Side-chain replacements in a nanobody against sporulation initiation phosphotransferase F

The target was sporulation initiation phosphotransferase F from Halobacillus, and the site was a largely helical patch of its surface that mixed acidic and hydrophobic side chains.

Target sequence: MTNRILIVDDQPGIRLLLEEILKTEGYETICAKTGREACDLVEAHDLDLIIMDYNLPVMHGREVLHYLEEMDFHSSVIIITGASKDSMEKEADYSFVTDIITKPFDIHNLKEMVNGTLIHSRS

The binder was a nanobody with this starting sequence: QVQLVESGGGLVQPGGRLRLSCAASGFDISRFAMQWYRQSPGTERELVAAIFAFTGALDYGDSVKGRFTISRDNAKTTVYLEMNSLKPEDTATYYCSARRGRVHYWGRGTQVTVSS

Every structure and every effect on binding described here was predicted by computation, not measured. Residues are numbered sequentially along each chain, without an antibody numbering scheme.

In the starting model, the binder's second complementarity-determining loop, CDR2, lay against the target helix bearing Cys39, Asp40, Glu43 and Ala44, and also reached Met59 and Tyr67. CDR3 met the end of that helix and the target's His45, Asp46, Met71 and His74, while CDR1 touched the target's Glu70. Each candidate was made from the working design, meaning the best design up to that point, and compared with it.

The first candidate changed phenylalanine 52 to isoleucine in CDR2, and predicted affinity fell. Phe52 had rested against the target's Asp40 and Ala44, whereas the variant could not be placed reliably. A flat ring may have covered this stretch of helix better than a branched side chain could.

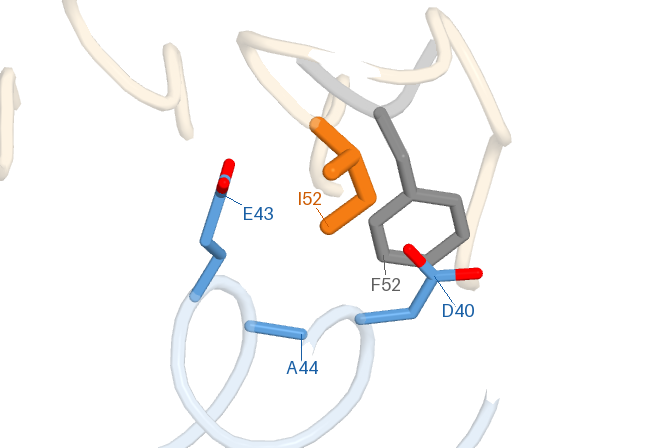
Phenylalanine 52 to isoleucine, with the old side chain in gray, the new one in orange, and target residues Asp40, Glu43 and Ala44 in blue. Dashes in these pictures mark polar contacts in a single prediction; the discussion ignores those that don't recur across predictions.

Changing phenylalanine 54 to isoleucine, also in CDR2, lowered predicted affinity. The ring had nestled against the target's Cys39, Met59 and Tyr67, while its backbone hydrogen-bonded to Glu43. No dependable binding pose emerged with isoleucine. Since both residues are hydrophobic, the loss suggested that shape or reach mattered on this patch.

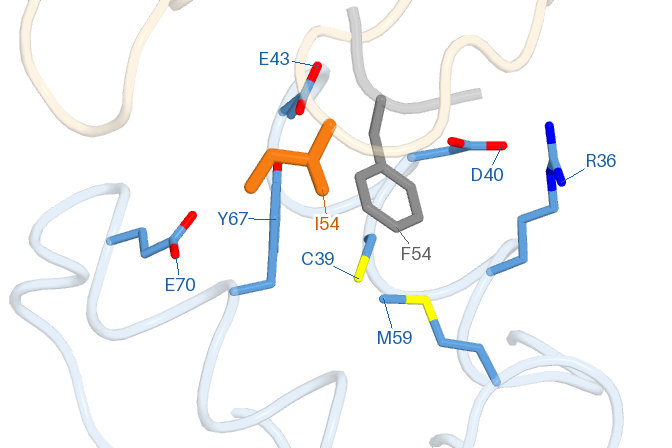
Phenylalanine 54 to isoleucine, near target residues Cys39, Glu43, Met59 and Tyr67.

In CDR3, the replacement of arginine 99 to phenylalanine brought a fall in predicted affinity. Arg99 had lain along the target's Ala44 and His45, and the variant's position on the target was uncertain. A rigid, nonpolar ring was perhaps a poor substitute for a flexible chain with a polar tip.

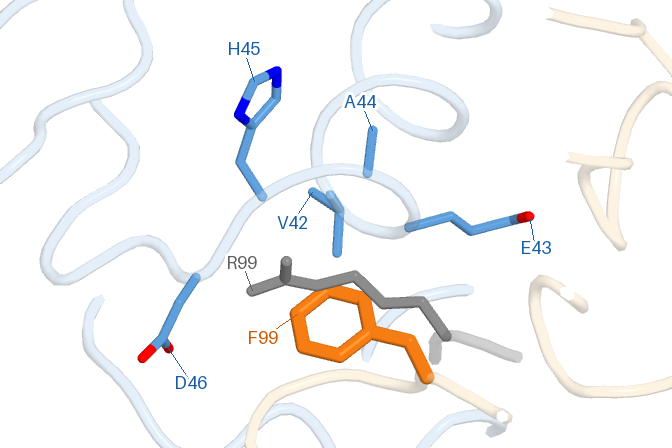
Arginine 99 to phenylalanine, near target residues Ala44, His45 and Asp46.

With arginine 99 to glutamine, predicted affinity rose sharply. Gln99 kept the contact with the target's Ala44 but not His45, and over in CDR2 the binder's Thr55 gained a backbone hydrogen bond to the target's Asp40. The shorter, neutral side chain may have let both loops settle more comfortably on the helix. This candidate became the working design.

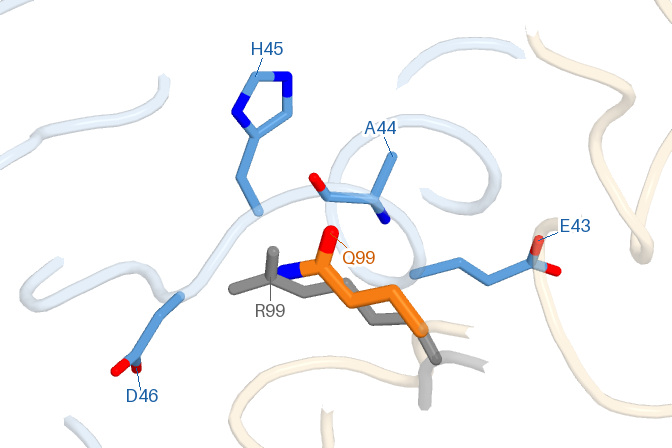
Arginine 99 to glutamine, near target residues Glu43, Ala44 and His45.

The next candidate combined arginine 31 to proline in CDR1 with phenylalanine 52 to asparagine in CDR2, and predicted affinity fell steeply. In the working design, Arg31 formed a salt bridge with the target's Glu70, and Phe52 covered Asp40 and Ala44. The variant gave no trustworthy complex. Proline restricts the backbone and asparagine offers little nonpolar surface, so either or both could have been responsible.

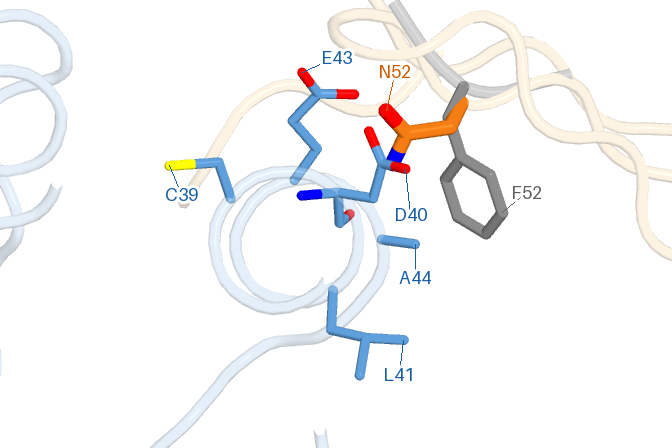
Phenylalanine 52 to asparagine, with the variant laid onto the earlier design's pose beside target residues Asp40, Glu43 and Ala44.

Glutamine 99 to leucine produced a large fall in predicted affinity. Gln99 had leaned on the target's Ala44, but with leucine the binder's placement became doubtful. Leucine is close to glutamine in size and lacks its amide. Together with the phenylalanine result, this suggested that position 99 needed polarity, even beside a nonpolar target residue.

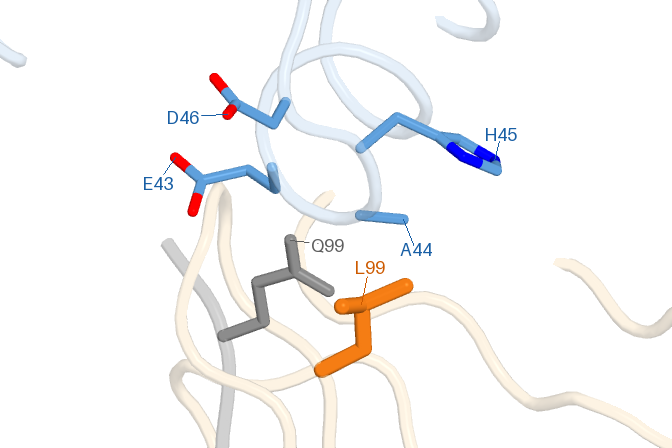
Glutamine 99 to leucine, near target residues Glu43, Ala44 and His45.

For arginine 31 to phenylalanine, predicted affinity fell. The salt bridge to the target's Glu70 disappeared, and the ring found no lasting partner. In CDR2, Phe54 also lost a contact with the target's Arg36, and Thr55 lost its backbone hydrogen bond to Asp40. The cost may therefore have come partly from a shift in the neighboring loop.

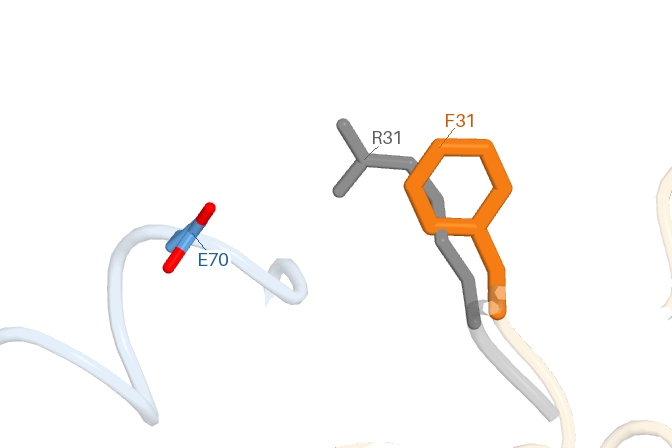
Arginine 31 to phenylalanine, with target residue Glu70.

At the end of CDR1, changing glutamine 35 to glycine lowered predicted affinity. Gln35 had only grazed the target's Ala44, and glycine made no consistent contact, so the interface explained little. Removing the side chain may have weakened support within the nanobody itself.

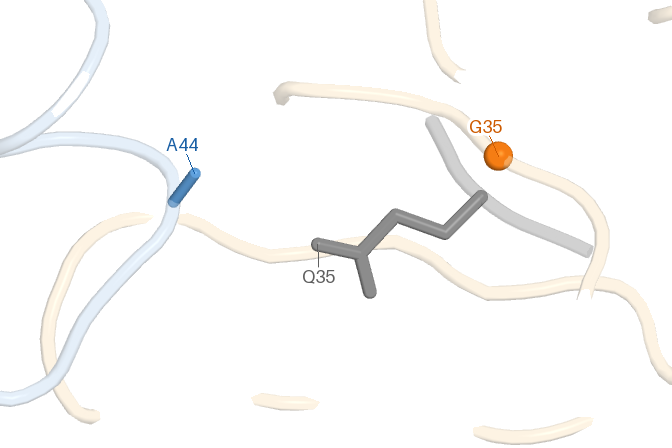
Glutamine 35 to glycine, with target residue Ala44.

Arginine 102 to asparagine, in CDR3, left predicted affinity essentially unchanged. Arg102 had rested on the target's Asp46 and His74, while asparagine touched only His74. A positive charge beside Asp46 apparently added little in this setting. The working design kept its arginine.

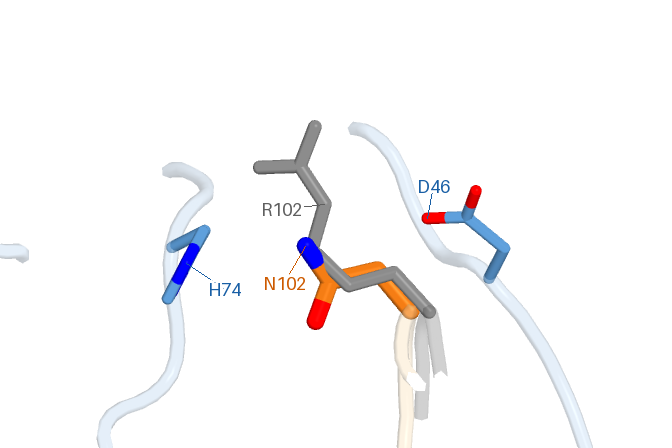
Arginine 102 to asparagine, near target residues Asp46 and His74.

Back in CDR2, threonine 55 to alanine sent predicted affinity sharply down. Thr55 had fitted against the target's Arg36 and Asp40, hydrogen-bonding to Asp40 through both backbone and side chain. Alanine preserved the Arg36 contact and the backbone bond but gave up the side-chain bond and the packing against Asp40. A hydroxyl is a good donor to a carboxylate, and its removal probably accounted for much of the loss.

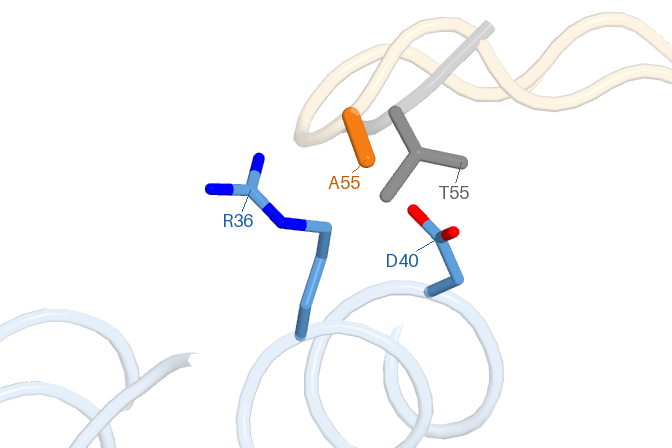
Threonine 55 to alanine, near target residues Arg36 and Asp40.

When threonine 55 to glutamine was paired with arginine 100 to methionine in CDR3, predicted affinity fell a long way. Thr55 had bonded to the target's Asp40, and Arg100 had lain against Met71. The variant could not be positioned with any certainty. Glutamine may have been too long to reproduce threonine's bond, but the effects of the two replacements could not be separated.

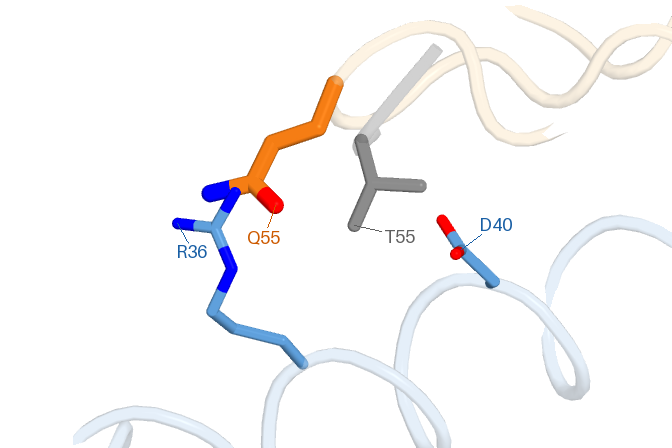
Threonine 55 to glutamine, with the variant laid onto the earlier design's pose beside target residues Arg36 and Asp40.

A candidate carrying glycine 101 to alanine in CDR3 showed a fall in predicted affinity. Both residues made the same backbone-to-backbone hydrogen bond with the target's Glu43, so the contacts did not explain the difference. The loop may have relied on a conformation or close approach that glycine allows most easily.

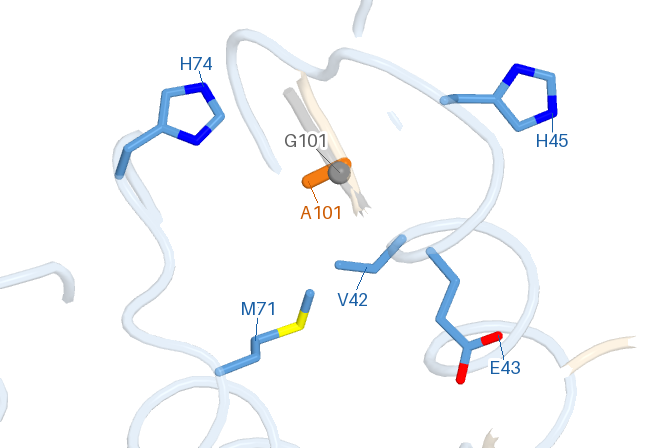
Glycine 101 to alanine, near target residues Glu43, Met71 and His74.

On changing phenylalanine 52 to aspartate, predicted affinity dropped steeply. No reliable pose remained once the ring over the target's Asp40 and Ala44 was gone. Aspartate would have removed nonpolar surface and brought a negative charge near the target's Asp40 and Glu43, a likely source of repulsion.

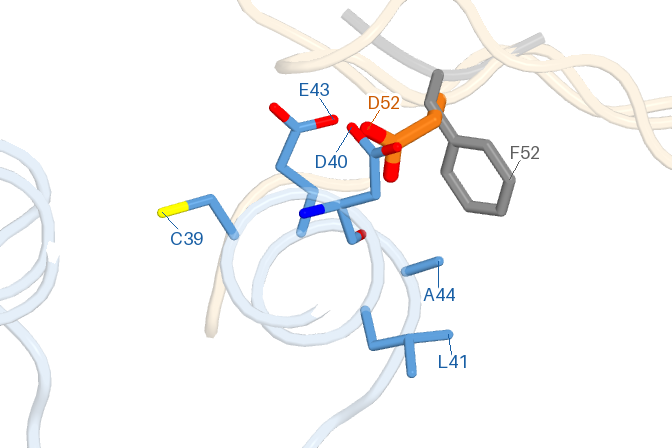
Phenylalanine 52 to aspartate, with the variant laid onto the earlier design's pose beside target residues Asp40, Glu43 and Ala44.

Glycine 101 to tyrosine made predicted affinity fall. Tyrosine kept the backbone bond to the target's Glu43, pressed against Phe73 and His74, and hydrogen-bonded to the backbone and side chain of Ser75. The binder's Arg102 left the target's His74 and gained a hydrogen bond to the Leu47 backbone and a salt bridge with Asp48. These added contacts did not account for a loss. As with alanine, a side chain here may have strained the loop, at a cost the new interactions could not repay.

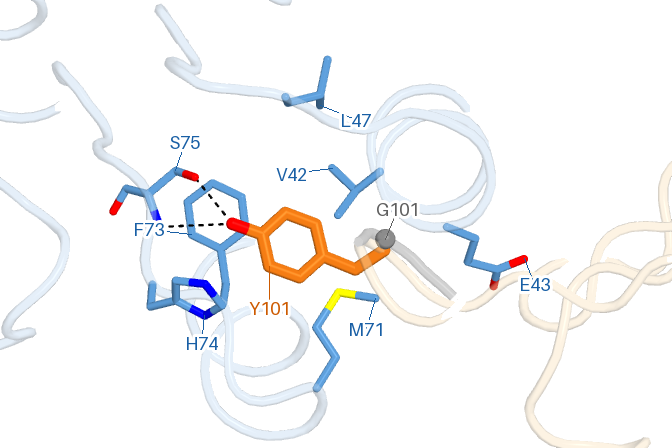
Glycine 101 to tyrosine, near target residues Glu43, Phe73, His74 and Ser75.

In CDR2, alanine 57 to serine raised predicted affinity. Alanine had merely brushed the target's Asp40, whereas serine hydrogen-bonded to both Arg36 and Asp40. A hydroxyl can accept from arginine and donate to aspartate, which plausibly explained the gain. Nearby, the binder's Phe52 shifted from the target's Ala44 to Glu43, Phe54 lost touch with Arg36, and Thr55 lost its backbone bond to Asp40, so that bond appeared dispensable. This candidate, carrying Ser57 and Gln99, became the working design.

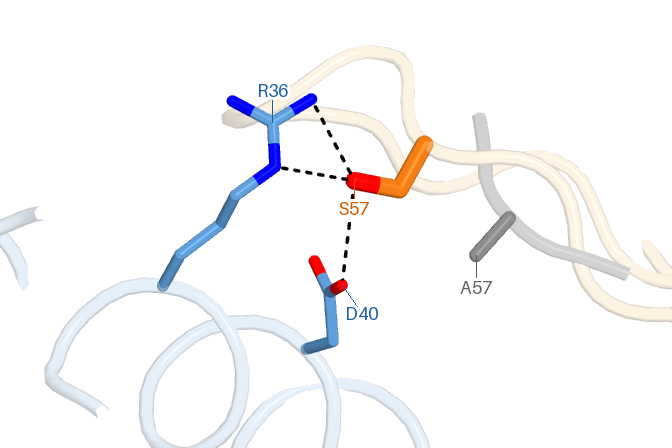
Alanine 57 to serine, near target residues Arg36 and Asp40.

Arginine 31 to isoleucine came together with phenylalanine 54 to leucine, and predicted affinity rose. By then Arg31 had no persistent contact with the target, and isoleucine made none either. Leu54 kept the ring's contacts with the target's Cys39, Met59 and Tyr67, along with the backbone bond to Glu43. The contacts thus left the gain unexplained, and neither replacement could be credited alone. Leucine branches farther from the backbone than isoleucine, which may be why it was accommodated at position 54, although the two were tried in different backgrounds. Both replacements were kept.

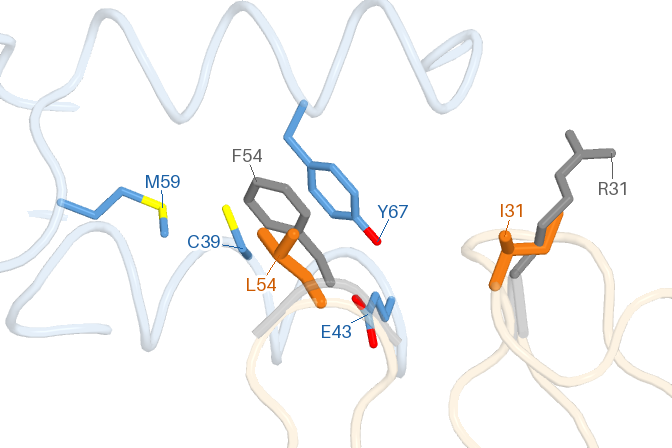
Phenylalanine 54 to leucine and arginine 31 to isoleucine, with target residues Cys39, Glu43, Met59 and Tyr67.

That candidate was the best overall, with a confidently modelled interface and a predicted affinity far above that of the starting design. It carried arginine 31 to isoleucine, phenylalanine 54 to leucine, alanine 57 to serine and arginine 99 to glutamine.

Final sequence: QVQLVESGGGLVQPGGRLRLSCAASGFDISIFAMQWYRQSPGTERELVAAIFALTGSLDYGDSVKGRFTISRDNAKTTVYLEMNSLKPEDTATYYCSAQRGRVHYWGRGTQVTVSS

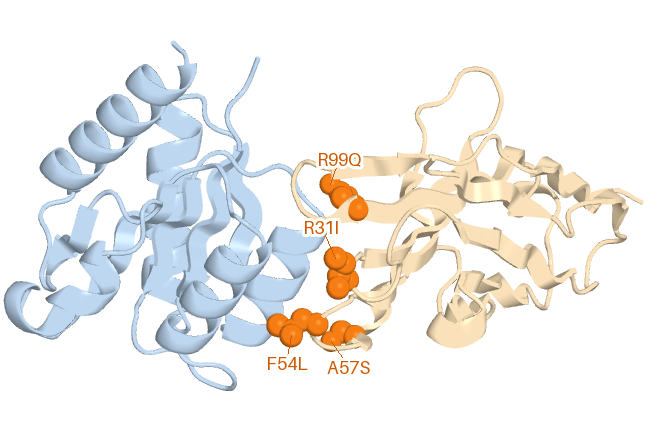
The whole final complex, with the target in pale blue, the binder in pale orange, and the side chains that differ from the start as orange spheres.

Taken together, the predictions favored a binder that held the target helix from Arg36 to Ala44 with CDR2 and CDR3. In CDR2, they favored phenylalanine at 52 over the target's Asp40 and Ala44, leucine or phenylalanine at 54 against Cys39, Met59 and Tyr67, and small hydroxyl-bearing side chains at 55 and 57 facing Arg36 and Asp40. In CDR3, they favored glycine at 101 and a neutral, polar glutamine at 99, which in the final model hydrogen-bonded to the backbone of the target's Ala44. The backbones of binder residues 53, 54 and 101 all bonded to the target's Glu43. Binder position 102 tolerated asparagine, while Arg100, resting on the target's Met71, was never changed alone.

The predictions argued against isoleucine or aspartate at binder position 52, isoleucine at 54, loss of the hydroxyl at 55, hydrophobic residues at 99, phenylalanine at 31 and glycine at 35. They also disfavored adding a side chain at 101, even one that touched more of the target.